# Changing a minibinder against a Sulfobacillus HIT family protein

The target is a HIT family protein from Sulfobacillus.

Target sequence: MGSVFSQIVNGELPSFRIQENERFLAFLDIRPVRPGHTLIVPKEEVDHFFDLDEELLQEILIFAKPVSQALKKVTGCERVAAVVAGFDVPHAHLHLIPAFSMSDLDLRQGNSTNPDALRDMAGKIRQAL

Starting binder, the first reference: SKRAEALRRLVERFKELEKKGKVKNLSPSAREFLRSWAAVFEAFEPNDPRIRRGVEILRRLAQ

Structure prediction before any mutation:
């Protein structure tokens, strides 16, 4: 039985997907800190981010780059913050948060959001890719 | 469907905790987890009876 993120990758759990390739998936956090809060996960299940092999470590930020550009376009944020923490799900993941201030980096501030708003946001981000 | 099966497994996990008496004191974070997933499953498959039943149970457990 895989992690929550592996279940998202293989389609068992529903998700608001943005971008995908052979090794990575980008989808919206269902409890975003700010509208557009995105998670990027390697499809390979590795617990700690920095235990990813070198190829995946090199590629995850390259995969993230166009997603980050789309987020900035859609949200008008000051910065797209990239955060690695990993306390909640034992599956390496990178947060991309459309941030307007330092308080937007507090992952504890995330709240459930109307799925229709998540669907709309994912659509806007995909169109901006 | 994969989604109906995944929801069924999630429901069964929390029903086991309820059976053992552990559900009564779910943390606010755990309750929010259940409510968040209930809303997402409902949004993706609003008319599947297995999804609707699982969503109902998750919401009851999150009270």
């Amino acid at each position: 039985m895989g992690s929550v993120f592996s279940q998202i990758v293989n389609g068992e759990l529903p998700s608001f997907r943005i971008q995908e390739n052979e090794r990575f998936l980008a989808f919206l956090d269902i409890r975003p800190v700010r509208p557009g809060h995105t998670l990027i996960v390697p499809k390979e299940e590795v617990d700690h981010f920095f235990d990813l092999d070198e190829e995946l470590l090199q590629e995850i930020l390259i995969f993230a780059k166009p997603v980050s550009q789309a987020l900035k376009k859609v949200t008008g944020c000051e910065r797209v913050a990239a955060v690695v923490a990993g306390f909640d799900v034992p599956h390496a993941h990178l947060h991309l948060i459309p941030a307007f201030s330092m308080s937007d980096l507090d992952l504890r501030q995330g709240n459930s959001t109307n799925p229709d708003a998540l669907r709309d946001m994912a659509g806007k981000i995909r169109q901006a890719l | 469907s994969k989604r109906a099966e995944a929801l069924r497994r999630l429901v069964e996990r929390f029903k086991e905790l309820e059976k053992k008496g552990k559900v009564k004191n779910l943390s606010p974070s755990a309750r929010e987890f259940l409510r968040s997933w209930a809303a997402v499953f409902e949004a993706f498959e609003p008319n599947d009876p297995r999804i609707r039943r699982g969503v109902e149970i998750l919401r009851r457990l999150a009270q």

Every structure and binding outcome here is a computed prediction, with no experimental measurement behind it.

1. Can K2A/R3Q/F33D/A43V be regarded as beneficial for engaging the target? No, it is predicted to be detrimental. In binder helix 1, Ala2 gives up the hydrogen bond from Lys2 to the target's Asn10 backbone, while Gln3 still rests on Pro14. In helix 2, Asp33 gains a salt bridge to target Arg31, but Val43 lacks the backbone hydrogen bond that Ala43 makes to Arg119. The losses may outweigh the new charge pair.

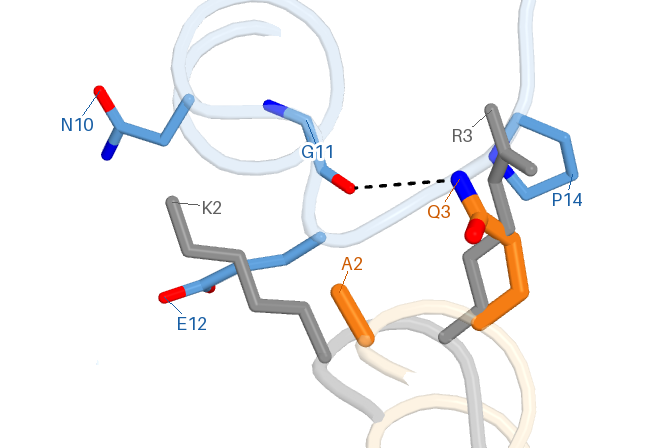
R3Q and K2A near target Asn10, Gly11, Glu12 and Pro14, with old side chains gray, new ones orange and target residues blue. Each close-up shows one of several predicted models, with close polar atoms joined by dashes; the discussion ignores those that don't recur across predictions.

2. Does S29G/E32S/V40R/F41L improve or worsen binding? It is predicted to worsen it greatly, and the mutant cannot be placed reliably. All these changes lie in helix 2. The reference's Val40 sits against target Pro14, Phe16 and Ile30, a nonpolar patch that probably suits a long, charged arginine poorly. The changes also remove Phe41's ring from target Leu13 and Pro14, and Glu32's carboxylate from Ser112.

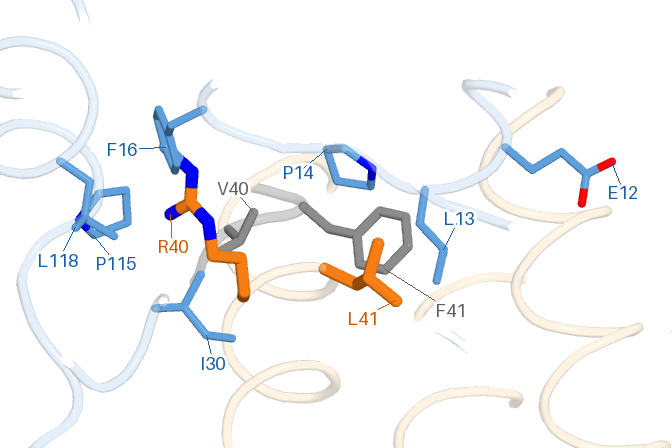
V40R and F41L beside target Leu13, Pro14, Phe16 and Ile30.

3. What is the likely effect of R9M/F33M/F44Y? Likely a large loss in binding, with no dependable model of the complex. Methionine cannot form the salt bridge between Arg9, in binder helix 1, and target Glu12. Tyr44 adds a hydroxyl to a ring that lies along target Pro14, Ser15 and Phe16. Either could matter, whereas the binder's Phe33 only grazes Arg31.

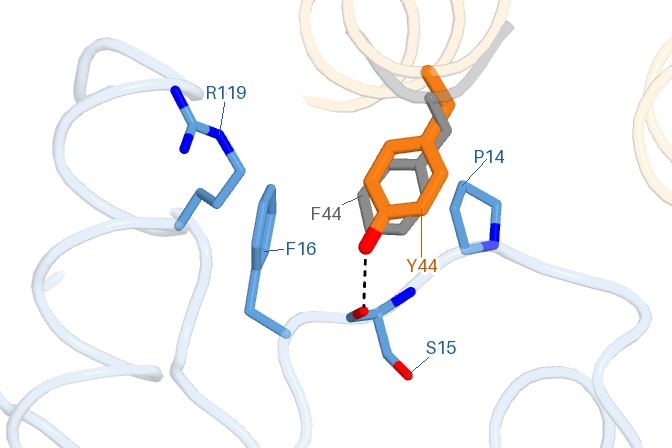
F44Y beside target Pro14, Ser15, Phe16 and Arg119.

4. If the reference acquires A6V/E32R/W37F/A39V, which way does binding move? Sharply downward, most likely, and the pose becomes uncertain. The binder's Trp37, in helix 2, covers target Ile8, Leu13, Pro14 and Ile30, and phenylalanine offers less surface. Arg32 puts a positive charge near target Arg31, while the valines add bulk where alanines meet target Glu12 and Pro115. Their separate effects are unknown.

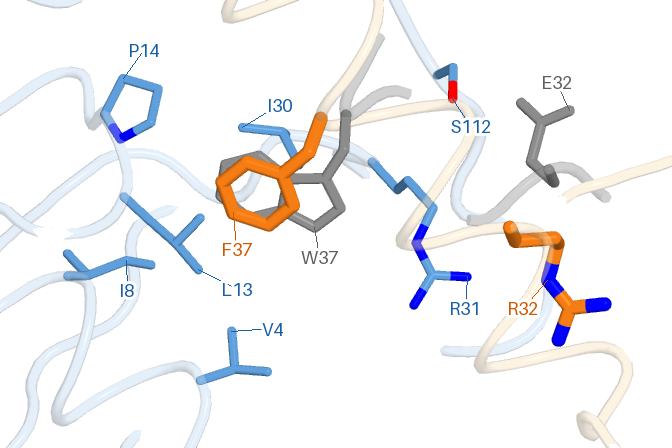
W37F and E32R with target Ile8, Leu13, Pro14, Ile30, Arg31 and Ser112.

5. How does S29A/E32R/A39L/F41Y alter recognition of the target? Predicted recognition becomes much worse, and no convincing pose emerges. As in the previous mutant, binder Glu32 is reversed in charge and Ala39 is enlarged, so repulsion from target Arg31 or crowding at Pro115 is plausible. Tyr41 also brings a polar group to the contact with target Leu13 and Pro14.

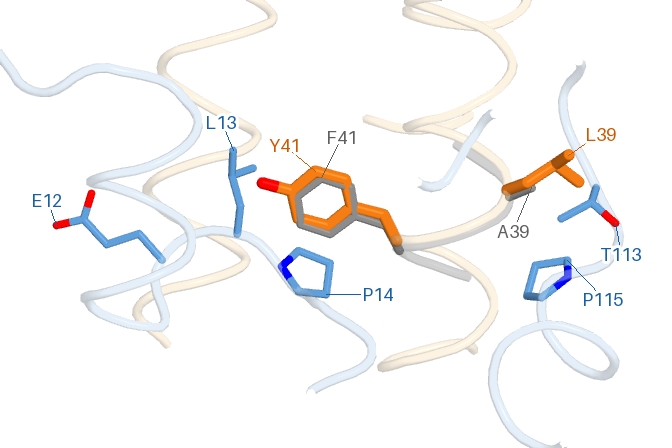
F41Y and A39L near target Leu13, Pro14, Thr113 and Pro115.

6. Can R9Y/S36Y/A39L be considered beneficial? No, it is predicted to be highly detrimental, leaving the binder's position unresolved. In helix 2, the reference's Ser36 nestles against target Ile30 and Arg31 and hydrogen-bonds to Ser112. A rigid tyrosine ring may not fit there, particularly with Leu39 a turn away. The uncharged Tyr9 also cannot form arginine's salt bridge with target Glu12.

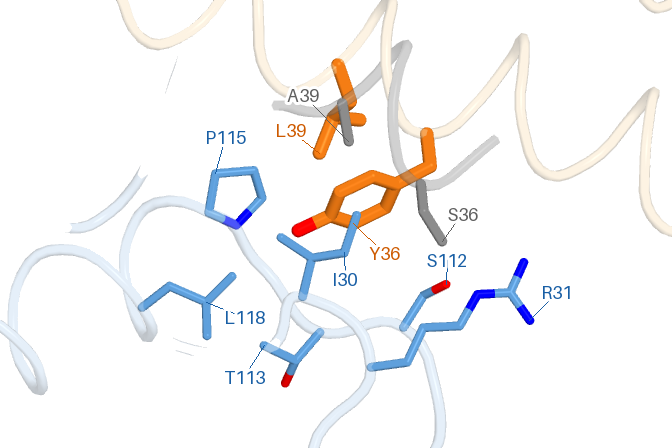
S36Y and A39L near target Ile30, Arg31, Ser112 and Pro115.

7. Can you tell whether R3Q/E32D/V40I improves or worsens binding? Neither, as it looks neutral in the prediction. The binder's Gln3 stays on target Pro14, and Ile40 keeps valine's nonpolar partners while also reaching Pro115. The shorter Asp32 trades a hydrogen bond to target Ser112 for a salt bridge to Arg31, but binder Ser36 loses its hold on Ile30, Arg31 and Ser112. Gains and losses seem to cancel, and the reference stays.

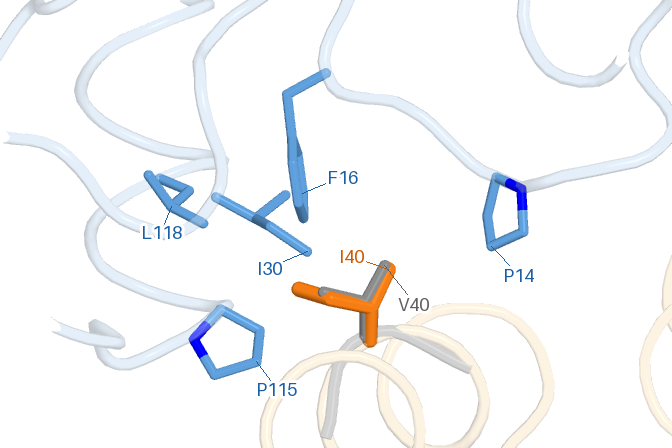
V40I among target Pro14, Phe16, Ile30 and Pro115.

8. What is R9H/F33Y/S36Q/F44Y likely to do? It likely causes a large loss in binding, and no trustworthy pose shows why. The mutant shares two features with mutant 3: it removes binder Arg9, the partner of target Glu12, and it puts tyrosine against target Pro14, Ser15 and Phe16. That overlap casts suspicion on both and leaves the effects of Tyr33 and Gln36 unclear.

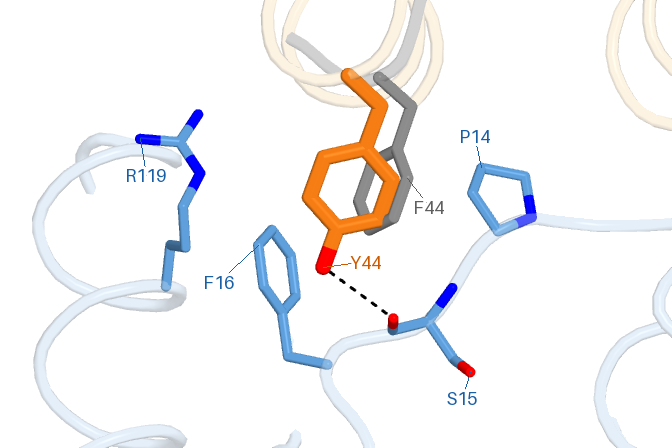
F44Y with target Pro14, Ser15, Phe16 and Arg119.

9. Supposing the reference takes on R3L/R9K/F44E, where does binding go? Far downward, most likely, with no reliable placement. In helix 1, Leu3 could suit target Pro14 and Lys9 preserves the positive charge facing Glu12. The more drastic change is Glu44, which replaces an aromatic ring with a carboxylate beside target Pro14 and Phe16. Shedding water from that charge would probably be costly.

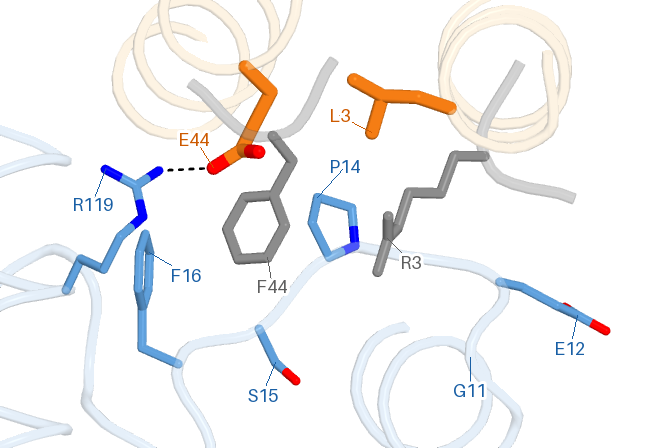
F44E and R3L near target Glu12, Pro14, Ser15 and Phe16.

10. How does R3W/V23I/F33T/S36Q alter the way the binder recognises the target? Predicted recognition improves greatly, and this mutant becomes the reference. Where Arg3 meets only target Pro14, the broad ring of Trp3 spreads across the loop from Gly11 to Pro14. Thr33 hydrogen-bonds to target Arg31, which phenylalanine only brushes. Gln36 keeps serine's contacts, and its longer amide side chain adds hydrogen bonds to the backbone of target Ile30 and Thr113. Binder Ser29 and Glu32 also close in on Arg31, although Lys2 and Ala6 loosen their contacts. Ile23, in a binder loop, makes no lasting contact. The gain belongs to the set, and Gln36 does not rescue mutant 8.

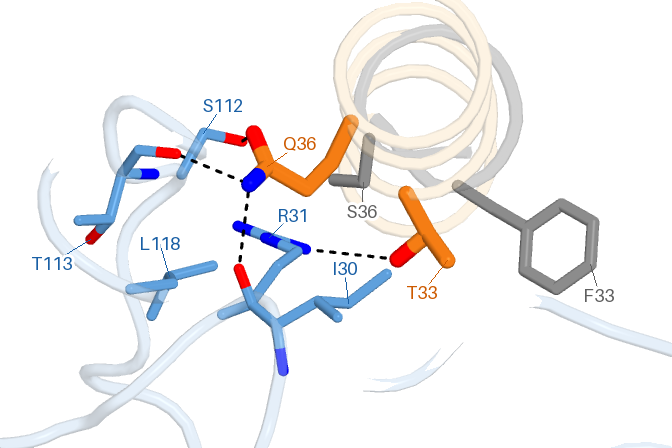
S36Q and F33T with target Ile30, Arg31, Ser112 and Thr113.

11. Can W3Y/E32D/Q36L/F41L be regarded as helpful? No, it is predicted to be severely detrimental. The binder's Leu36 touches target Ile30, Arg31 and Ser112 but cannot make glutamine's hydrogen bonds. Asp32 falls short of Ser112, and binder Ser29 loses its bonds to Arg31. The smaller Tyr3 and Leu41 give up target Gly11 and Leu13, respectively. Polar and nonpolar contacts thin out together, which probably explains the drop.

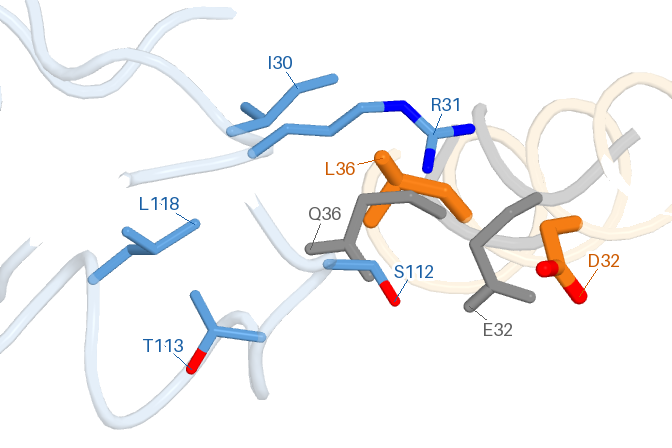
Q36L and E32D near target Ile30, Arg31, Ser112 and Thr113.

12. Can you tell me whether W3E/E32K/A39M/F41L improves or worsens binding to the target? It is predicted to worsen it considerably, and the complex has no well-defined pose. Glu3 replaces the binder's broad ring with a negative charge near target Glu12, while Lys32 puts a positive charge near target Arg31. Like charges may therefore meet at both sites. The mutant also enlarges Ala39 and removes Phe41's ring, as earlier unfavorable mutants do.

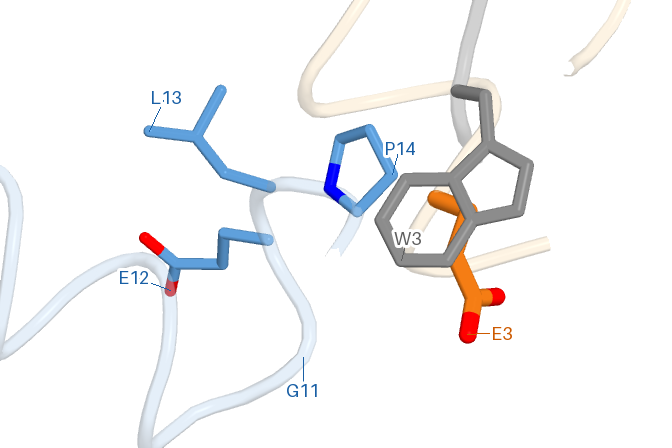
W3E beside target Gly11, Glu12, Leu13 and Pro14, with the mutant laid onto the reference's pose.

13. What is the likely effect of R13L/E32S/V40A/F44W? Likely a steep loss in binding, without a credible pose. Ala40 offers less to fill the space by target Pro14, Phe16 and Ile30, while Trp44 needs more room next door. Ser32 may be too short to reach target Ser112. Arg13, in binder helix 1, only skims target Met1 and Gln7, so its replacement is a less obvious cause.

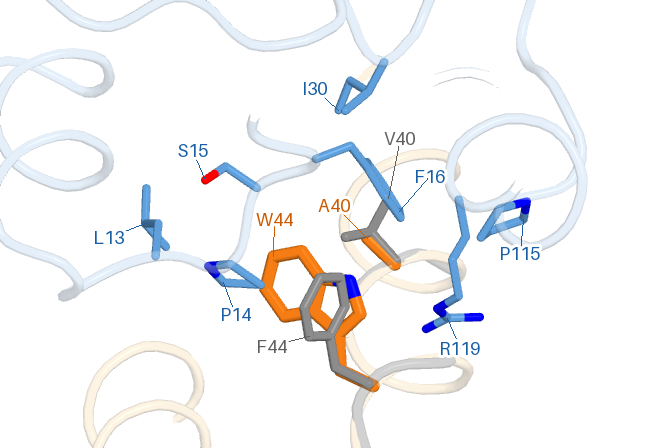
F44W and V40A near target Pro14, Ser15, Phe16 and Ile30, with the mutant overlaid on the reference's pose.

14. If R9F/E32D/V40T/F44Y enters the reference, which direction does binding move? Strongly downward, most likely, and the placement is again unreliable. Thr40 and Tyr44 each add a hydroxyl where the binder meets target Pro14 and Phe16, which may be unfavorable without a hydrogen-bond partner. Asp32 shortens the reach toward target Ser112. Binder Arg9 has only faint contacts in this reference, so a lost salt bridge is an unlikely explanation.

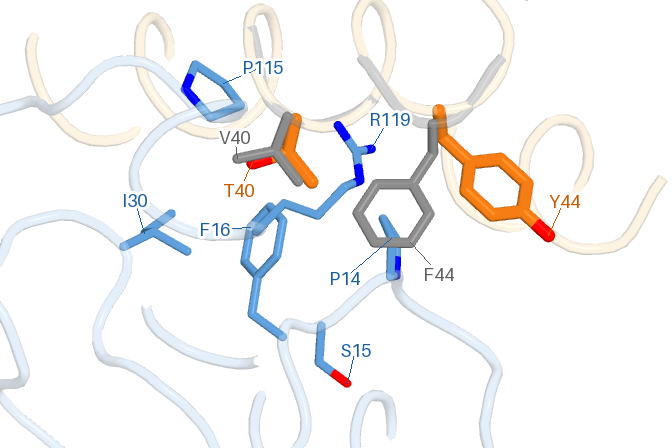
V40T and F44Y near target Pro14, Ser15, Phe16 and Ile30, with the mutant superimposed on the reference's pose.

15. How does W37R/V55A/E56A affect recognition? Predicted recognition improves, and this mutant becomes the reference. The binder's Trp37 lies against target Ile8, Leu13, Pro14 and Ile30, whereas Arg37 makes only light contact with Val4, Ile8, Pro14 and Ile30. Positions 55 and 56, in helix 3, have no stable target contact before or after. The contacts do not explain the gain, and no change can be credited alone.

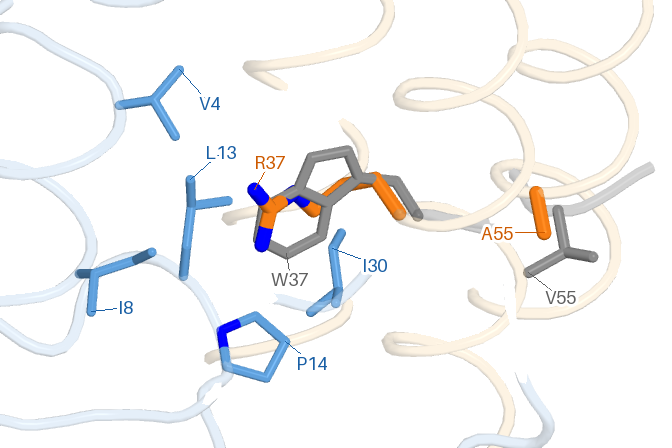
W37R and V55A, with target Val4, Ile8, Leu13, Pro14 and Ile30.

16. Can R9K/E32L/Q36L be counted as beneficial? No, it is predicted to be very detrimental, and the binder shifts. Leucines cannot make the hydrogen bonds from Glu32 to target Ser112 or from Gln36 to the Ile30 and Thr113 backbone. They end up near target Asp88 and Val4, respectively, and binder Ser29 and Thr33 let go of Arg31. Since position 9 stays clear of the target, the result suggests that this polar cluster holds helix 2 in place.

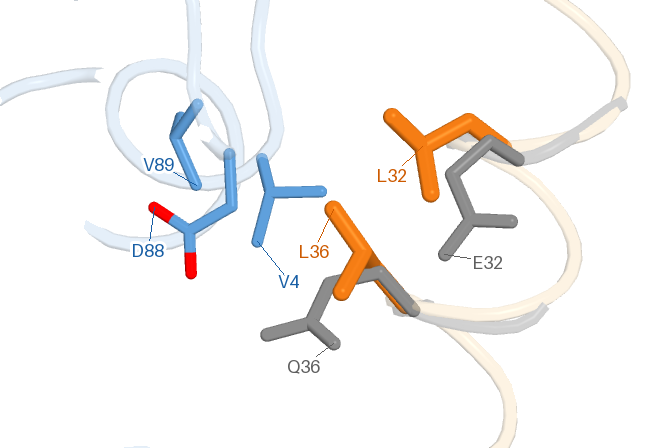
Q36L and E32L near target Val4, Asp88 and Val89, with the old binder laid onto the new pose.

17. Does L10Q/R37A/F44N improve or worsen binding? It is expected to worsen it markedly, with a shift in pose. Asn44 still touches target Pro14 and Phe16 but loses Ser15 and has no ring to offer. Ala37 meets only target Leu13, and Gln10 makes glancing contacts from helix 1. Binder Phe14, Thr33 and Leu34 settle against target Met1, while Ser29 and Glu32 leave Arg31. The smaller side chains may anchor helix 2 less firmly.

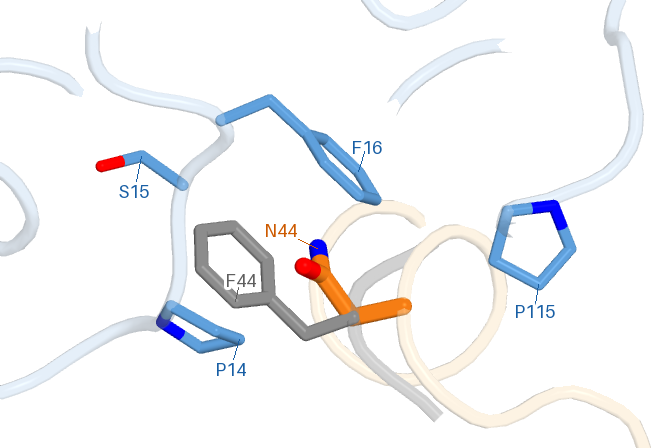
F44N near target Pro14, Ser15, Phe16 and Pro115, with the old binder overlaid on the new pose.

18. What is the probable effect of A6S/E32Q/F44W? Probably a loss in binding. Trp44 retains phenylalanine's partners and adds a backbone hydrogen bond to target Arg119. However, uncharged Gln32 leaves target Arg31 and Ser112 and merely brushes Asp88, while Ser6 loses a faint contact with Glu12. Binder Ser29 also loses its backbone bond to Arg31, and Ala39 comes off Pro115. These losses appear to outweigh the added bond.

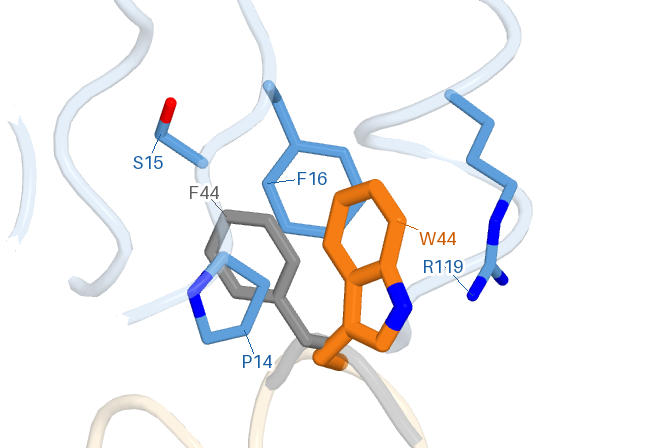
F44W beside target Pro14, Ser15, Phe16 and Arg119, with the old binder superimposed on the new pose.

19. If the reference acquires R9E/V40I/A43V, which way does binding move? Far downward, most likely, and the pose shifts. Ile40 exchanges target Phe16 for Leu13, and Val43 moves to Ile30, losing alanine's contacts with Pro115 and Arg119. Binder Ser29 releases Arg31, while Glu9 makes no lasting contact. Ile40 is tolerated in mutant 7, whereas Val43 also loses the Arg119 bond in mutant 1. Crowding at position 43 is thus plausible, though not isolated.

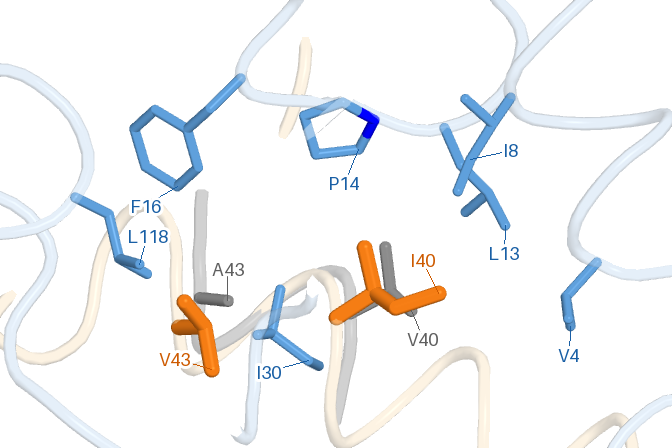
V40I and A43V near target Leu13, Pro14, Phe16 and Ile30, with the old binder laid onto the new pose.

The best design overall is mutant 15, which carries R3W/V23I/F33T/S36Q/W37R/V55A/E56A. It has a confidently modelled interface and is predicted to bind far better than the starting binder.

Final sequence: SKWAEALRRLVERFKELEKKGKIKNLSPSARETLRQRAAVFEAFEPNDPRIRRGAAILRRLAQ

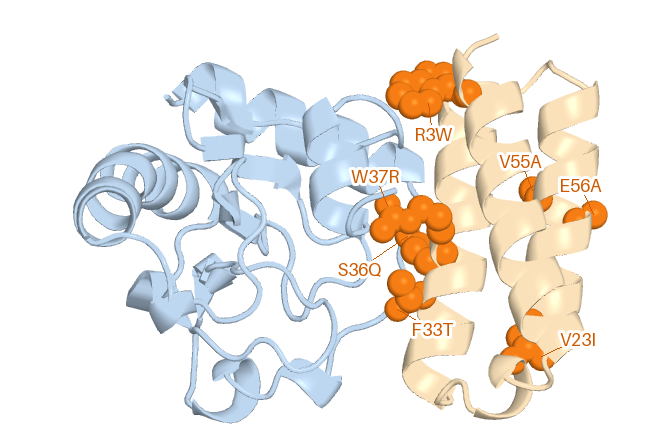
The whole final complex, with the target pale blue, the binder pale orange and side chains that differ from the start as orange spheres.

For this target, the predictions favor a binder that joins a nonpolar surface to a polar cluster, although every mutant combines changes and single-position preferences remain inferences. The nonpolar surface uses a broad ring, Trp3, over the target's loop from Gly11 to Pro14. It continues with compact Val40 against Pro14, Phe16 and Ile30, and with Phe41 and Phe44 along the stretch from Leu13 to Phe16. Small alanines at binder positions 39 and 43 suit the close approach to target Pro115 and Arg119.

The polar cluster needs hydrogen-bonding side chains of the right reach: binder Ser29 and Thr33 for target Arg31, Glu32 for Ser112, and Gln36 for the backbone of Ile30 and Thr113. Position 37 need not be aromatic. The predictions argue against positive charge at binder position 32, leucine at 32 or 36, extra bulk at 39 or 43, and polar or charged replacements at 40, 41 and 44.